The target is a YchJ family protein from an unclassified Lentimicrobium, possibly just one domain of it.

Target sequence: MIEYCPCGNNKVYEECCKPFIDKKEYPDTAEELMRSRYTAFTLGKVDYIINTHIEKIRPVKERKKMQRWMNSIEWLGLSIVKTEAGQANDEIGMVEFRAIYIEDGYTEALHEQSNFEKIDGKWYYVSGTHLQNDKVYLKY

The starting design is a 63-residue minibinder: MIEIVEVRRVDGRLPVLRVRLDGELRDARAPRLIPRGDHYLAAVFALDPDDDFLAVIEIPRDQ

Predicted starting complex, target first:
């Protein structure tokens, strides 16, 4: 059965985020990195999240907490709100996205502007600013 | 207020929904369906114009 990538890019996983997560290819843009990190969150790939964070503030000591949290979350989808820079020729980029998930029976929205930098040809996550979330409807 | 008007399935593609949001019809996608007994929980995103998050809804499993 064909399984589309969790990131919502309308491509099969094996041709979308899997090569990045398996470290066989590197994202060319900040958006590709962000989508691959979202996918890694949905798959519980904690080492990918840690290793794609900028090195000097990489959250190595948080590995177990992150893995437990990722295992407790059910992700429902991702939308990209906008990007600023972050193209293949850029060295910095911002991706604003909204990701919907369920934690402890509650539906939550992660709305973040994430900042990225390209170092030695590879994109890394630097930081994020959480924005106020939109109202989440459970049932009409 | 959101309600499902129609669920459309095309072989090899994720389902597309037609929803009524605050009185207006919208086409939408539900990238993932999470089973919860006799229904699914799903986040619904607009297909047009900008893939905006619309709501989390319950979808009966017989649709």
């Amino acid at each position: 059965m064909i399984e589309y990538c969790p990131c919502g890019n309308n491509k099969v996983y094996e041709e979308c985020c899997k090569p990045f997560i398996d470290k066989k290819e590197y994202p060319d843009t900040a958006e590709e990195l962000m989508r691959s990190r979202y996918t890694a969150f949905t798959l519980g790939k904690v080492d990918y999240i840690i290793n794609t964070h900028i090195e000097k503030i990489r959250p190595v000591k948080e590995r177990k907490k992150m893995q437990r949290w990722m295992n407790s979350i059910e992700w429902l989808g991702l939308s990209i709100v906008k990007t600023e820079a972050g193209q293949a020729n850029d060295e910095i980029g911002m991706v604003e996205f909204r990701a919907i998930y369920i934690e402890d029976g509650y539906t939550e929205a992660l709305h973040e502007q994430s900042n990225f930098e390209k170092i030695d040809g590879k994109w890394y996550y630097v930081s994020g600013t959480h924005l106020q979330n939109d109202k989440v409807y459970l049932k009409y | 207020m959101i309600e499902i008007v129609e669920v459309r399935r095309v072989d090899g593609r994720l389902p597309v929904l037609r929803v009524r949001l605050d009185g207006e019809l919208r086409d939408a996608r539900a990238p993932r369906l999470i089973p919860r007994g006799d229904h699914y929980l799903a986040a619904v995103f607009a297909l047009d114009p900008d893939d905006d998050f619309l709501a989390v809804i319950e979808i009966p499993r017989d649709q």

The site lies mainly on target strands, around Leu76, Arg98 and Ile100, and extends to the C-terminal tail. All structures and binding effects here, however plausible, are computed predictions rather than measurements. Each candidate is built on and compared with the incumbent, the best design so far.

## Candidate 1: R32N/F53L/V56Y

Binder loop residue Arg32 hydrogen-bonds to the backbone of target Trp75 and rests on Leu76. In strand 6, Phe53 touches target Arg98, Ile100 and Val136, while Val56 touches Leu76, Thr107, Val136 and Leu138.

The variant is predicted to lose much of its affinity and is dropped. It cannot be placed reliably on the target. Tyrosine may crowd the space valine fills, but any of the replacements could be responsible.

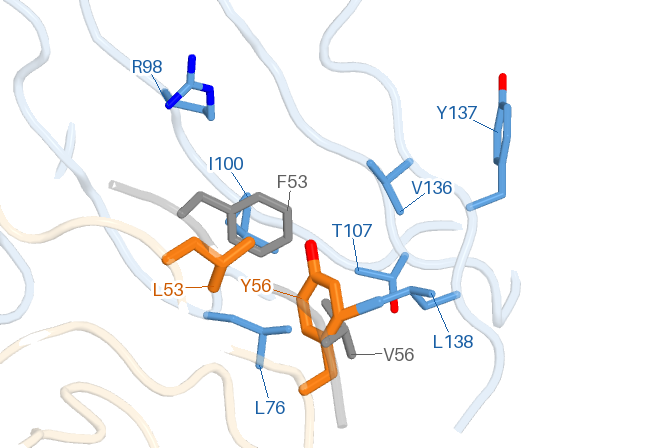
V56Y and F53L near target Leu76, Arg98, Ile100 and Val136, with old side chains gray, new ones orange and target residues blue. Here and below, any dashes link polar atoms that lie close in one sampled model; only those that persist from model to model count as bonds in the text.

## Candidate 2: I2N/E3Y/I57L

Ile2 and Glu3, in binder strand 1, graze target Tyr140. Ile57, in strand 6, grazes target Leu138.

The model indicates impaired binding, so the incumbent stays. No dependable pose emerges. Such faint contacts do not explain the loss, which might instead reflect disturbed packing within the binder.

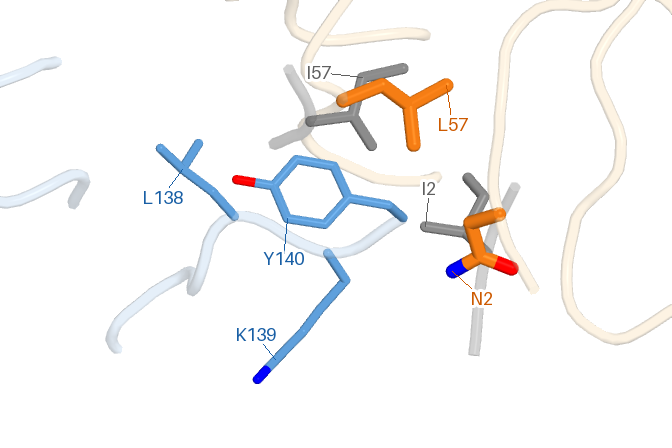
I2N and I57L beside target Leu138, Lys139 and Tyr140.

## Candidate 3: D51G

Binder loop residue Asp51 only brushes target Leu78 and Ser79.

Carrying D51G, the binder is expected to attach about as firmly, and the replacement is not kept. The Gly51 backbone hydrogen-bonds to target Arg98 and binder Leu14 gains contacts, but binder Arg29 loses its bond to the target Leu78 backbone. Gains and losses may cancel.

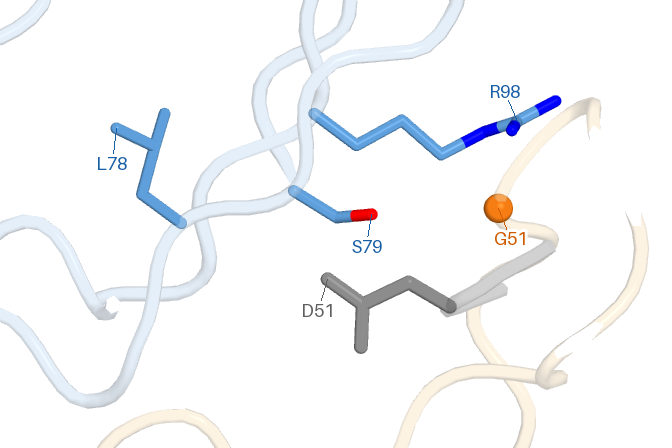
D51G with target Leu78, Ser79 and Arg98.

## Candidate 4: R32N

Binder Arg32, which bonds to the target Trp75 backbone and lies against Leu76, is now replaced alone.

The variant keeps roughly the same predicted affinity, and the incumbent stands. Asparagine makes both contacts, so arginine's length and charge seem dispensable. Suspicion for candidate 1 shifts toward its strand 6 replacements.

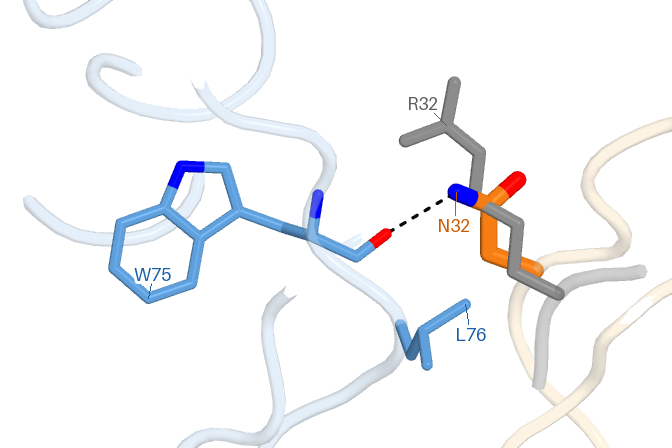
R32N next to target Trp75 and Leu76.

## Candidate 5: E3R

This replacement reverses the charge of binder Glu3, which lightly touches target Tyr140.

Modelled binding is essentially unaltered, and Glu3 stays. Arg3 finds no lasting partner on the target, suggesting that charge matters little at this peripheral position.

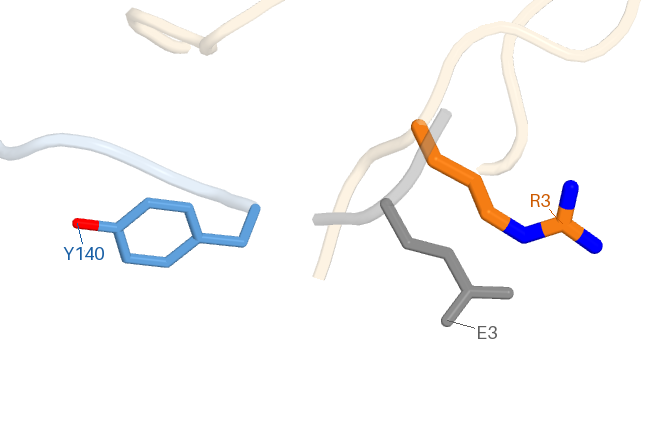
E3R near target Tyr140.

## Candidate 6: I34R/V56Y

Ile34, in binder strand 4, lies against target Glu74 and Leu76. Binder Val56 meets that same leucine, along with Thr107, Val136 and Leu138.

With these replacements, the binder is predicted to attach far less firmly, and both are discarded. Its position on the target is uncertain. V56Y has now appeared in two large losses, consistent with too little room for a ring, though placing arginine's charge beside a leucine could also hurt.

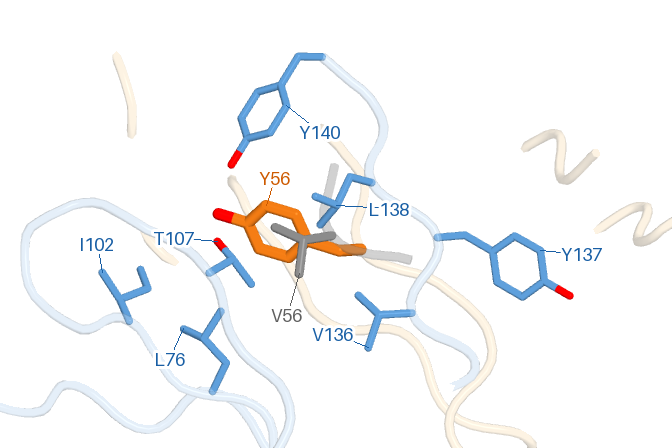
V56Y among target Leu76, Thr107, Val136 and Leu138.

## Candidate 7: F45I

Phe45, in binder strand 5, spreads across target Gly77, Leu78, Ser79 and Ile100.

The F45I variant loses affinity in the prediction and is set aside, with no trustworthy pose. Glycine has no side chain, so it leaves a shallow surface that a flat ring can cover. Branched isoleucine, although hydrophobic, probably fits that surface less well.

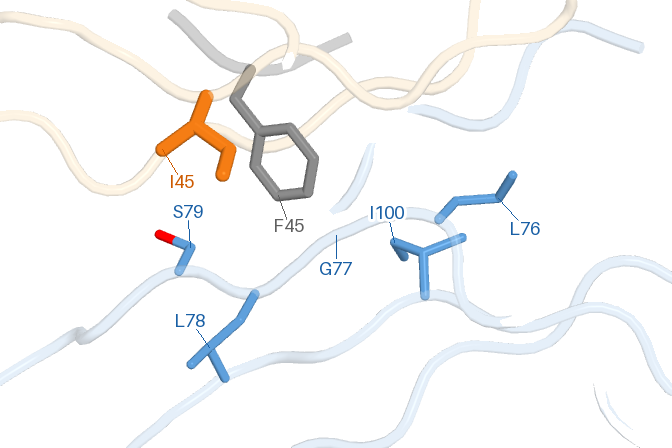
F45I over target Gly77, Leu78, Ser79 and Ile100.

## Candidate 8: D52N

Asp52, in binder strand 6, has no persistent contact with the target.

The model gives improved binding, and this candidate becomes the incumbent. Asn52 settles against target Asp134 and the pose shifts. Binder Leu21 reaches target Tyr137 and binder Leu41 reaches target Leu76, while contacts with target Tyr4 disappear. Exchanging a carboxylate for a neutral amide plausibly removes repulsion from Asp134, letting the strand approach.

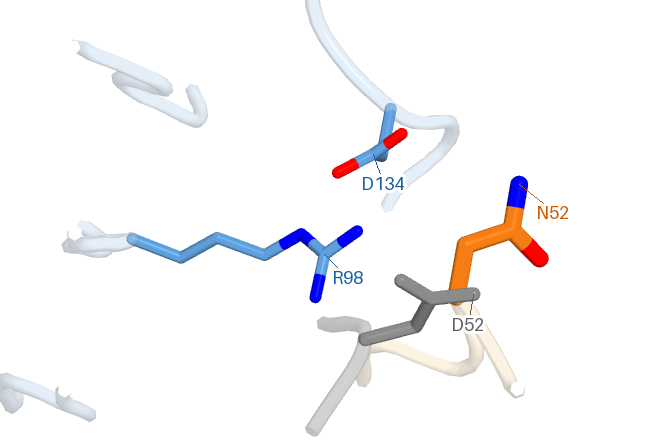
D52N near target Arg98 and Asp134, with the old binder laid onto the new pose.

## Candidate 9: A43I/A46P

Both positions lie in binder strand 5. Ala43 touches target Leu76 and Ile100, while Ala46 has no regular partner.

Carrying A43I/A46P, the binder is expected to attach more firmly, and both replacements go forward. Ile43 keeps alanine's partners, Pro46 skims target Arg98, and the backbone of binder Asp51 now bonds to that arginine. Proline may steady the neighboring loop, or isoleucine may fill more space; their effects cannot be separated.

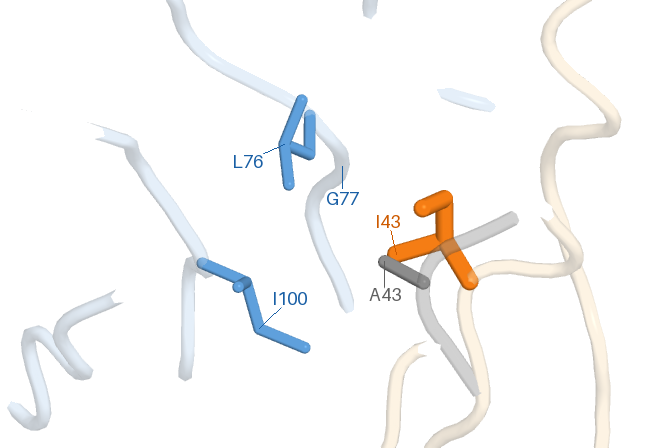
A43I facing target Leu76, Gly77 and Ile100.

## Candidate 10: L21A/F45L/L54M

Leu21, in binder strand 2, contacts target Tyr137. Binder Phe45 now covers target Gly77 to Ser79 and Arg98 to Ile100. Leu54, in strand 6, touches target Arg98, Ile100 and Asp134, and its backbone pairs with Lys135 and Tyr137.

The variant suffers a large predicted loss of affinity and is rejected. The model cannot settle on a pose. Given F45I, removing the ring is a likely cause, though shortening Leu21 may contribute.

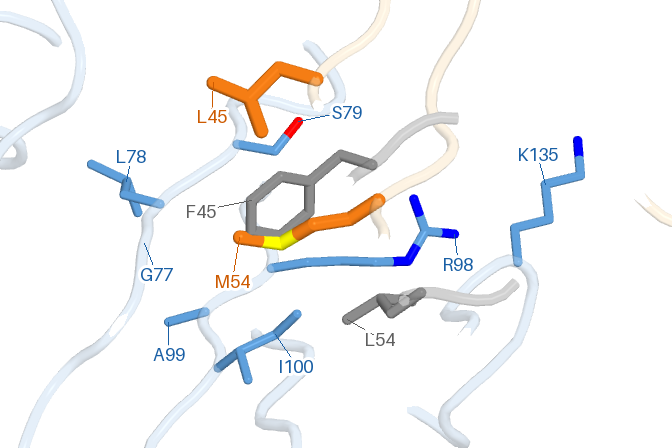
L54M and F45L with target Gly77, Leu78, Arg98, Ile100 and Lys135.

## Candidate 11: L21I/I43A/L54M

Binder Leu21 leans on target Tyr137, binder Ile43 on target Leu76 and Ile100, and binder Leu54 on target Arg98, Ile100 and Asp134.

Computed binding improves, making this the incumbent. Ile21 and Ala43 retain their predecessors' partners. Met54 keeps its contacts and backbone pairing and also reaches target Ala109, perhaps because its flexible chain extends farther. No replacement earns sole credit, but methionine is evidently tolerated and position 43 does not require bulk.

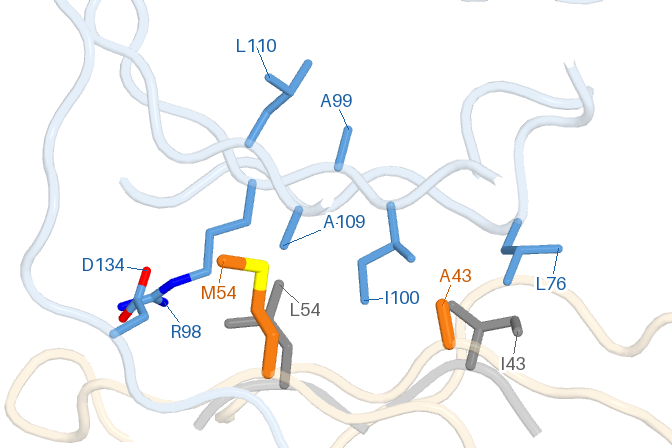
L54M and I43A with target Leu76, Arg98, Ile100, Ala109 and Asp134.

## Candidate 12: V19L/R32M/E58R

Val19, in binder strand 2, makes no sustained target contact. Binder Arg32 bonds to the target Trp75 backbone. Glu58, in strand 6, pairs its backbone with target Lys139 and touches Tyr140.

With all three, the binder is predicted to attach more firmly, and they enter the incumbent. Leu19 stays out of the interface, Met32 lies on target Leu76, and Arg58 hydrogen-bonds to the target Tyr140 backbone. Methionine may suit the nonpolar leucine and arginine the target's C-terminal carboxylate, but neither is tested alone.

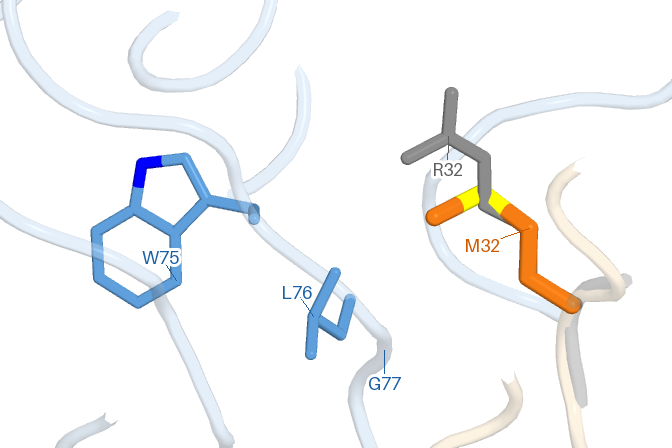
R32M beside target Trp75, Leu76 and Gly77.

## Candidate 13: P46E

Binder Pro46 now rests against target Arg98.

The P46E variant loses a great deal of predicted affinity, so proline stays. Despite the opposite charges, Glu46 makes no stable contact with Arg98. Binder loop residue Asp22 also loses its salt bridge to target Lys135 and its contacts with Tyr137. Proline's packing and rigidity may help align the wider interface.

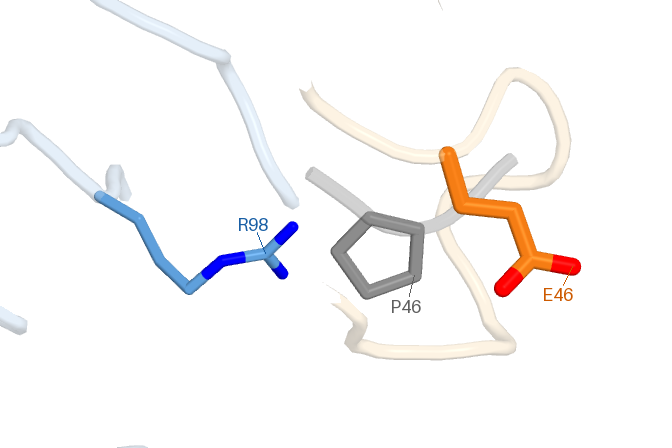
P46E near target Arg98.

## Candidate 14: P31Q/R58V

Binder loop residue Pro31 sits on target Gly77, and binder Arg58 bonds to the target Tyr140 backbone.

The prediction is impaired binding, and the incumbent holds. Gln31 touches target Leu78 instead, while Val58 pairs its backbone with target Lys139 and touches Tyr140. Binder Phe53 loses its backbone bond to target Asp134. The new contacts apparently do not compensate for proline's close fit, arginine's bond, or both.

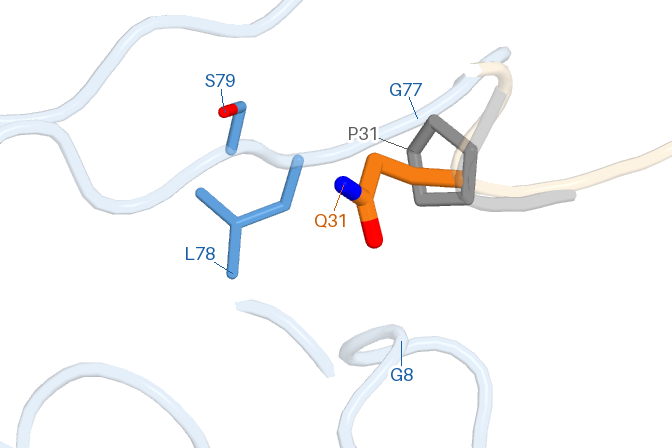
P31Q with target Gly77, Leu78 and Ser79.

## Candidate 15: I2W/I21E/N52K

Binder Ile2 and Ile21 both contact target Tyr137. Binder Asn52 hydrogen-bonds to target Arg98 and Asn133, touches Asp134 and pairs its backbone with Lys135.

Carrying these replacements, the binder is expected to attach much less firmly, and none is kept. Trp2 still meets Tyr137, but Glu21 lets go, Lys52 retains only glancing contacts, and binder Asp22 loses its hold on target Lys135 and Tyr137. Charged side chains probably substitute poorly for a nonpolar contact at 21 and a compact amide at 52, though the blame cannot be divided.

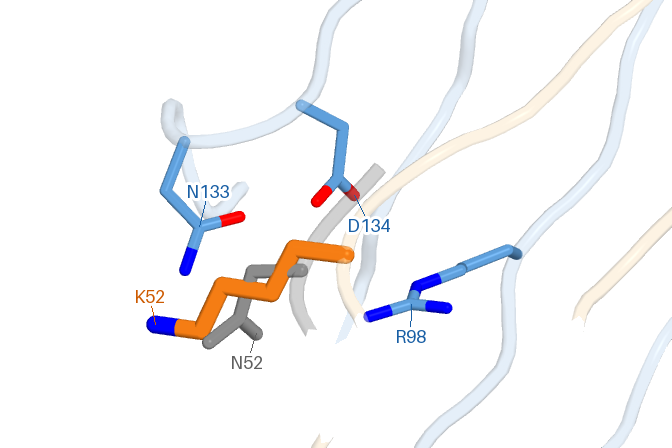
N52K near target Arg98, Asn133 and Asp134.

## Candidate 16: P31S/L47E/R58E

Binder Pro31 covers target Gly77, loop residue Leu47 has no consistent target contact, and Arg58 bonds to the target Tyr140 backbone.

The variant's modelled affinity falls sharply, leaving the incumbent in place. Ser31 bonds to the target Leu78 backbone, Glu47 finds no partner, and Glu58 touches Tyr140 without arginine's bond. Binder Phe53 again loses its bond to target Asp134. Positions 31 and 58 are shared with candidate 14, which implicates one or both without clearing L47E.

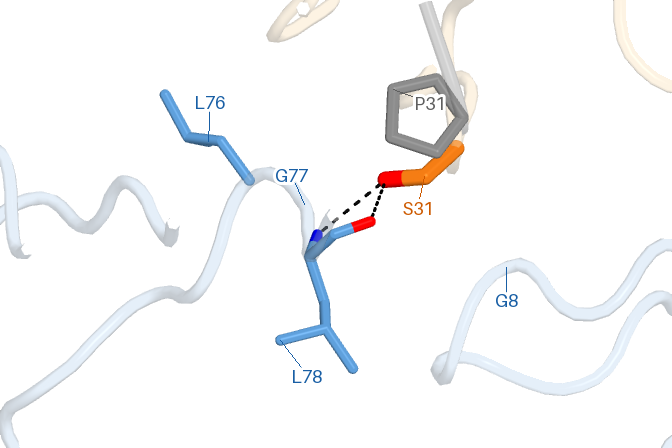
P31S beside target Leu76, Gly77 and Leu78.

## Candidate 17: P31M/A43I/A55P

Binder Pro31 contacts target Gly77, binder Ala43 contacts target Leu76 and Ile100, and Ala55, in strand 6, contacts target Tyr137.

The model indicates severely impaired binding, and the candidate is discarded. No credible pose is found. Isoleucine was accommodated at 43 earlier, so suspicion falls more on losing Pro31 or adding Pro55. Proline lacks an amide hydrogen and could distort the strand that pairs with the target.

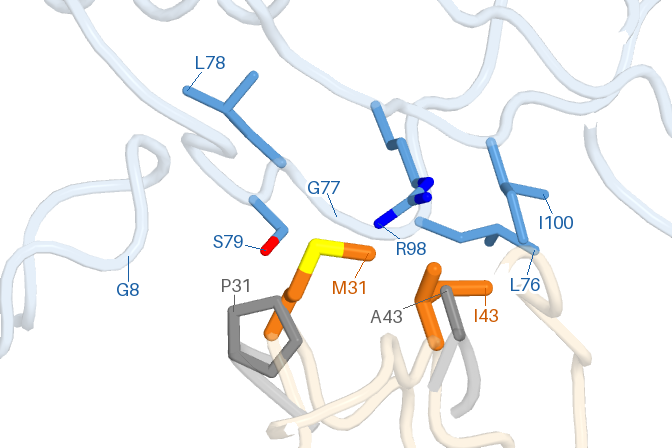
P31M and A43I near target Leu76, Gly77 and Ile100, with the variant laid onto the earlier design's pose.

## What the target wants

Candidate 12 is the overall best: MIEIVEVRRVDGRLPVLRLRIDGELRDARAPMLIPRGDHYLAAVFPLDPDDNFMAVIRIPRDQ

It differs from the start by V19L/L21I/R32M/A46P/D52N/L54M/E58R. Its predicted binding is far better, and its interface is modelled with confidence.

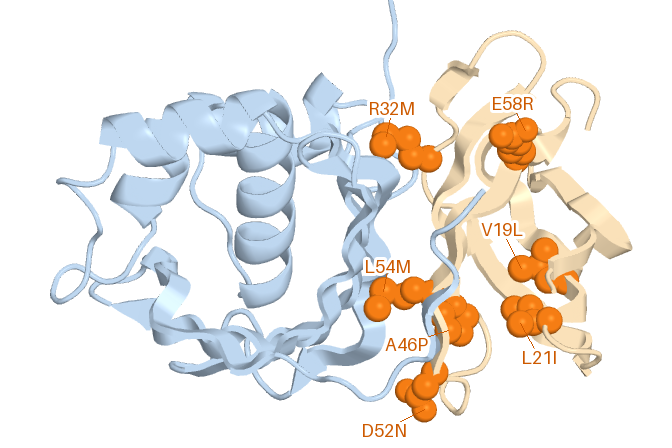
The final complex, with the target pale blue, the binder pale orange and side chains that differ from the start as orange spheres.

The predictions favor hydrophobic cover over target Leu76, Gly77 and Ile100. Binder Phe45 is central, and its flat ring appears to matter. Met32, Ile34, Leu41, Ala43 and Val56 of the binder surround target Leu76, while binder Arg36 forms a salt bridge with target Glu74.

They also favor pairing binder strand 6 with the target's tail, through backbone bonds from Asn52, Met54 and Val56 to target Lys135 and Tyr137. The preferred side chains are a neutral amide at binder position 52, a long nonpolar chain at 54 and, less certainly, arginine at 58. Target Tyr137 is met by nonpolar binder residues at 2, 21 and 55, together with binder Asp22. Proline is favored at 46 and probably at 31.

Single replacements argue against isoleucine at binder position 45, glutamate at 46 and aspartate at 52. Tyrosine at 56, proline at 55, lysine at 52, arginine at 34, leucine at 45 and a small or charged residue at 21 also look best avoided, though each was tried only alongside other changes.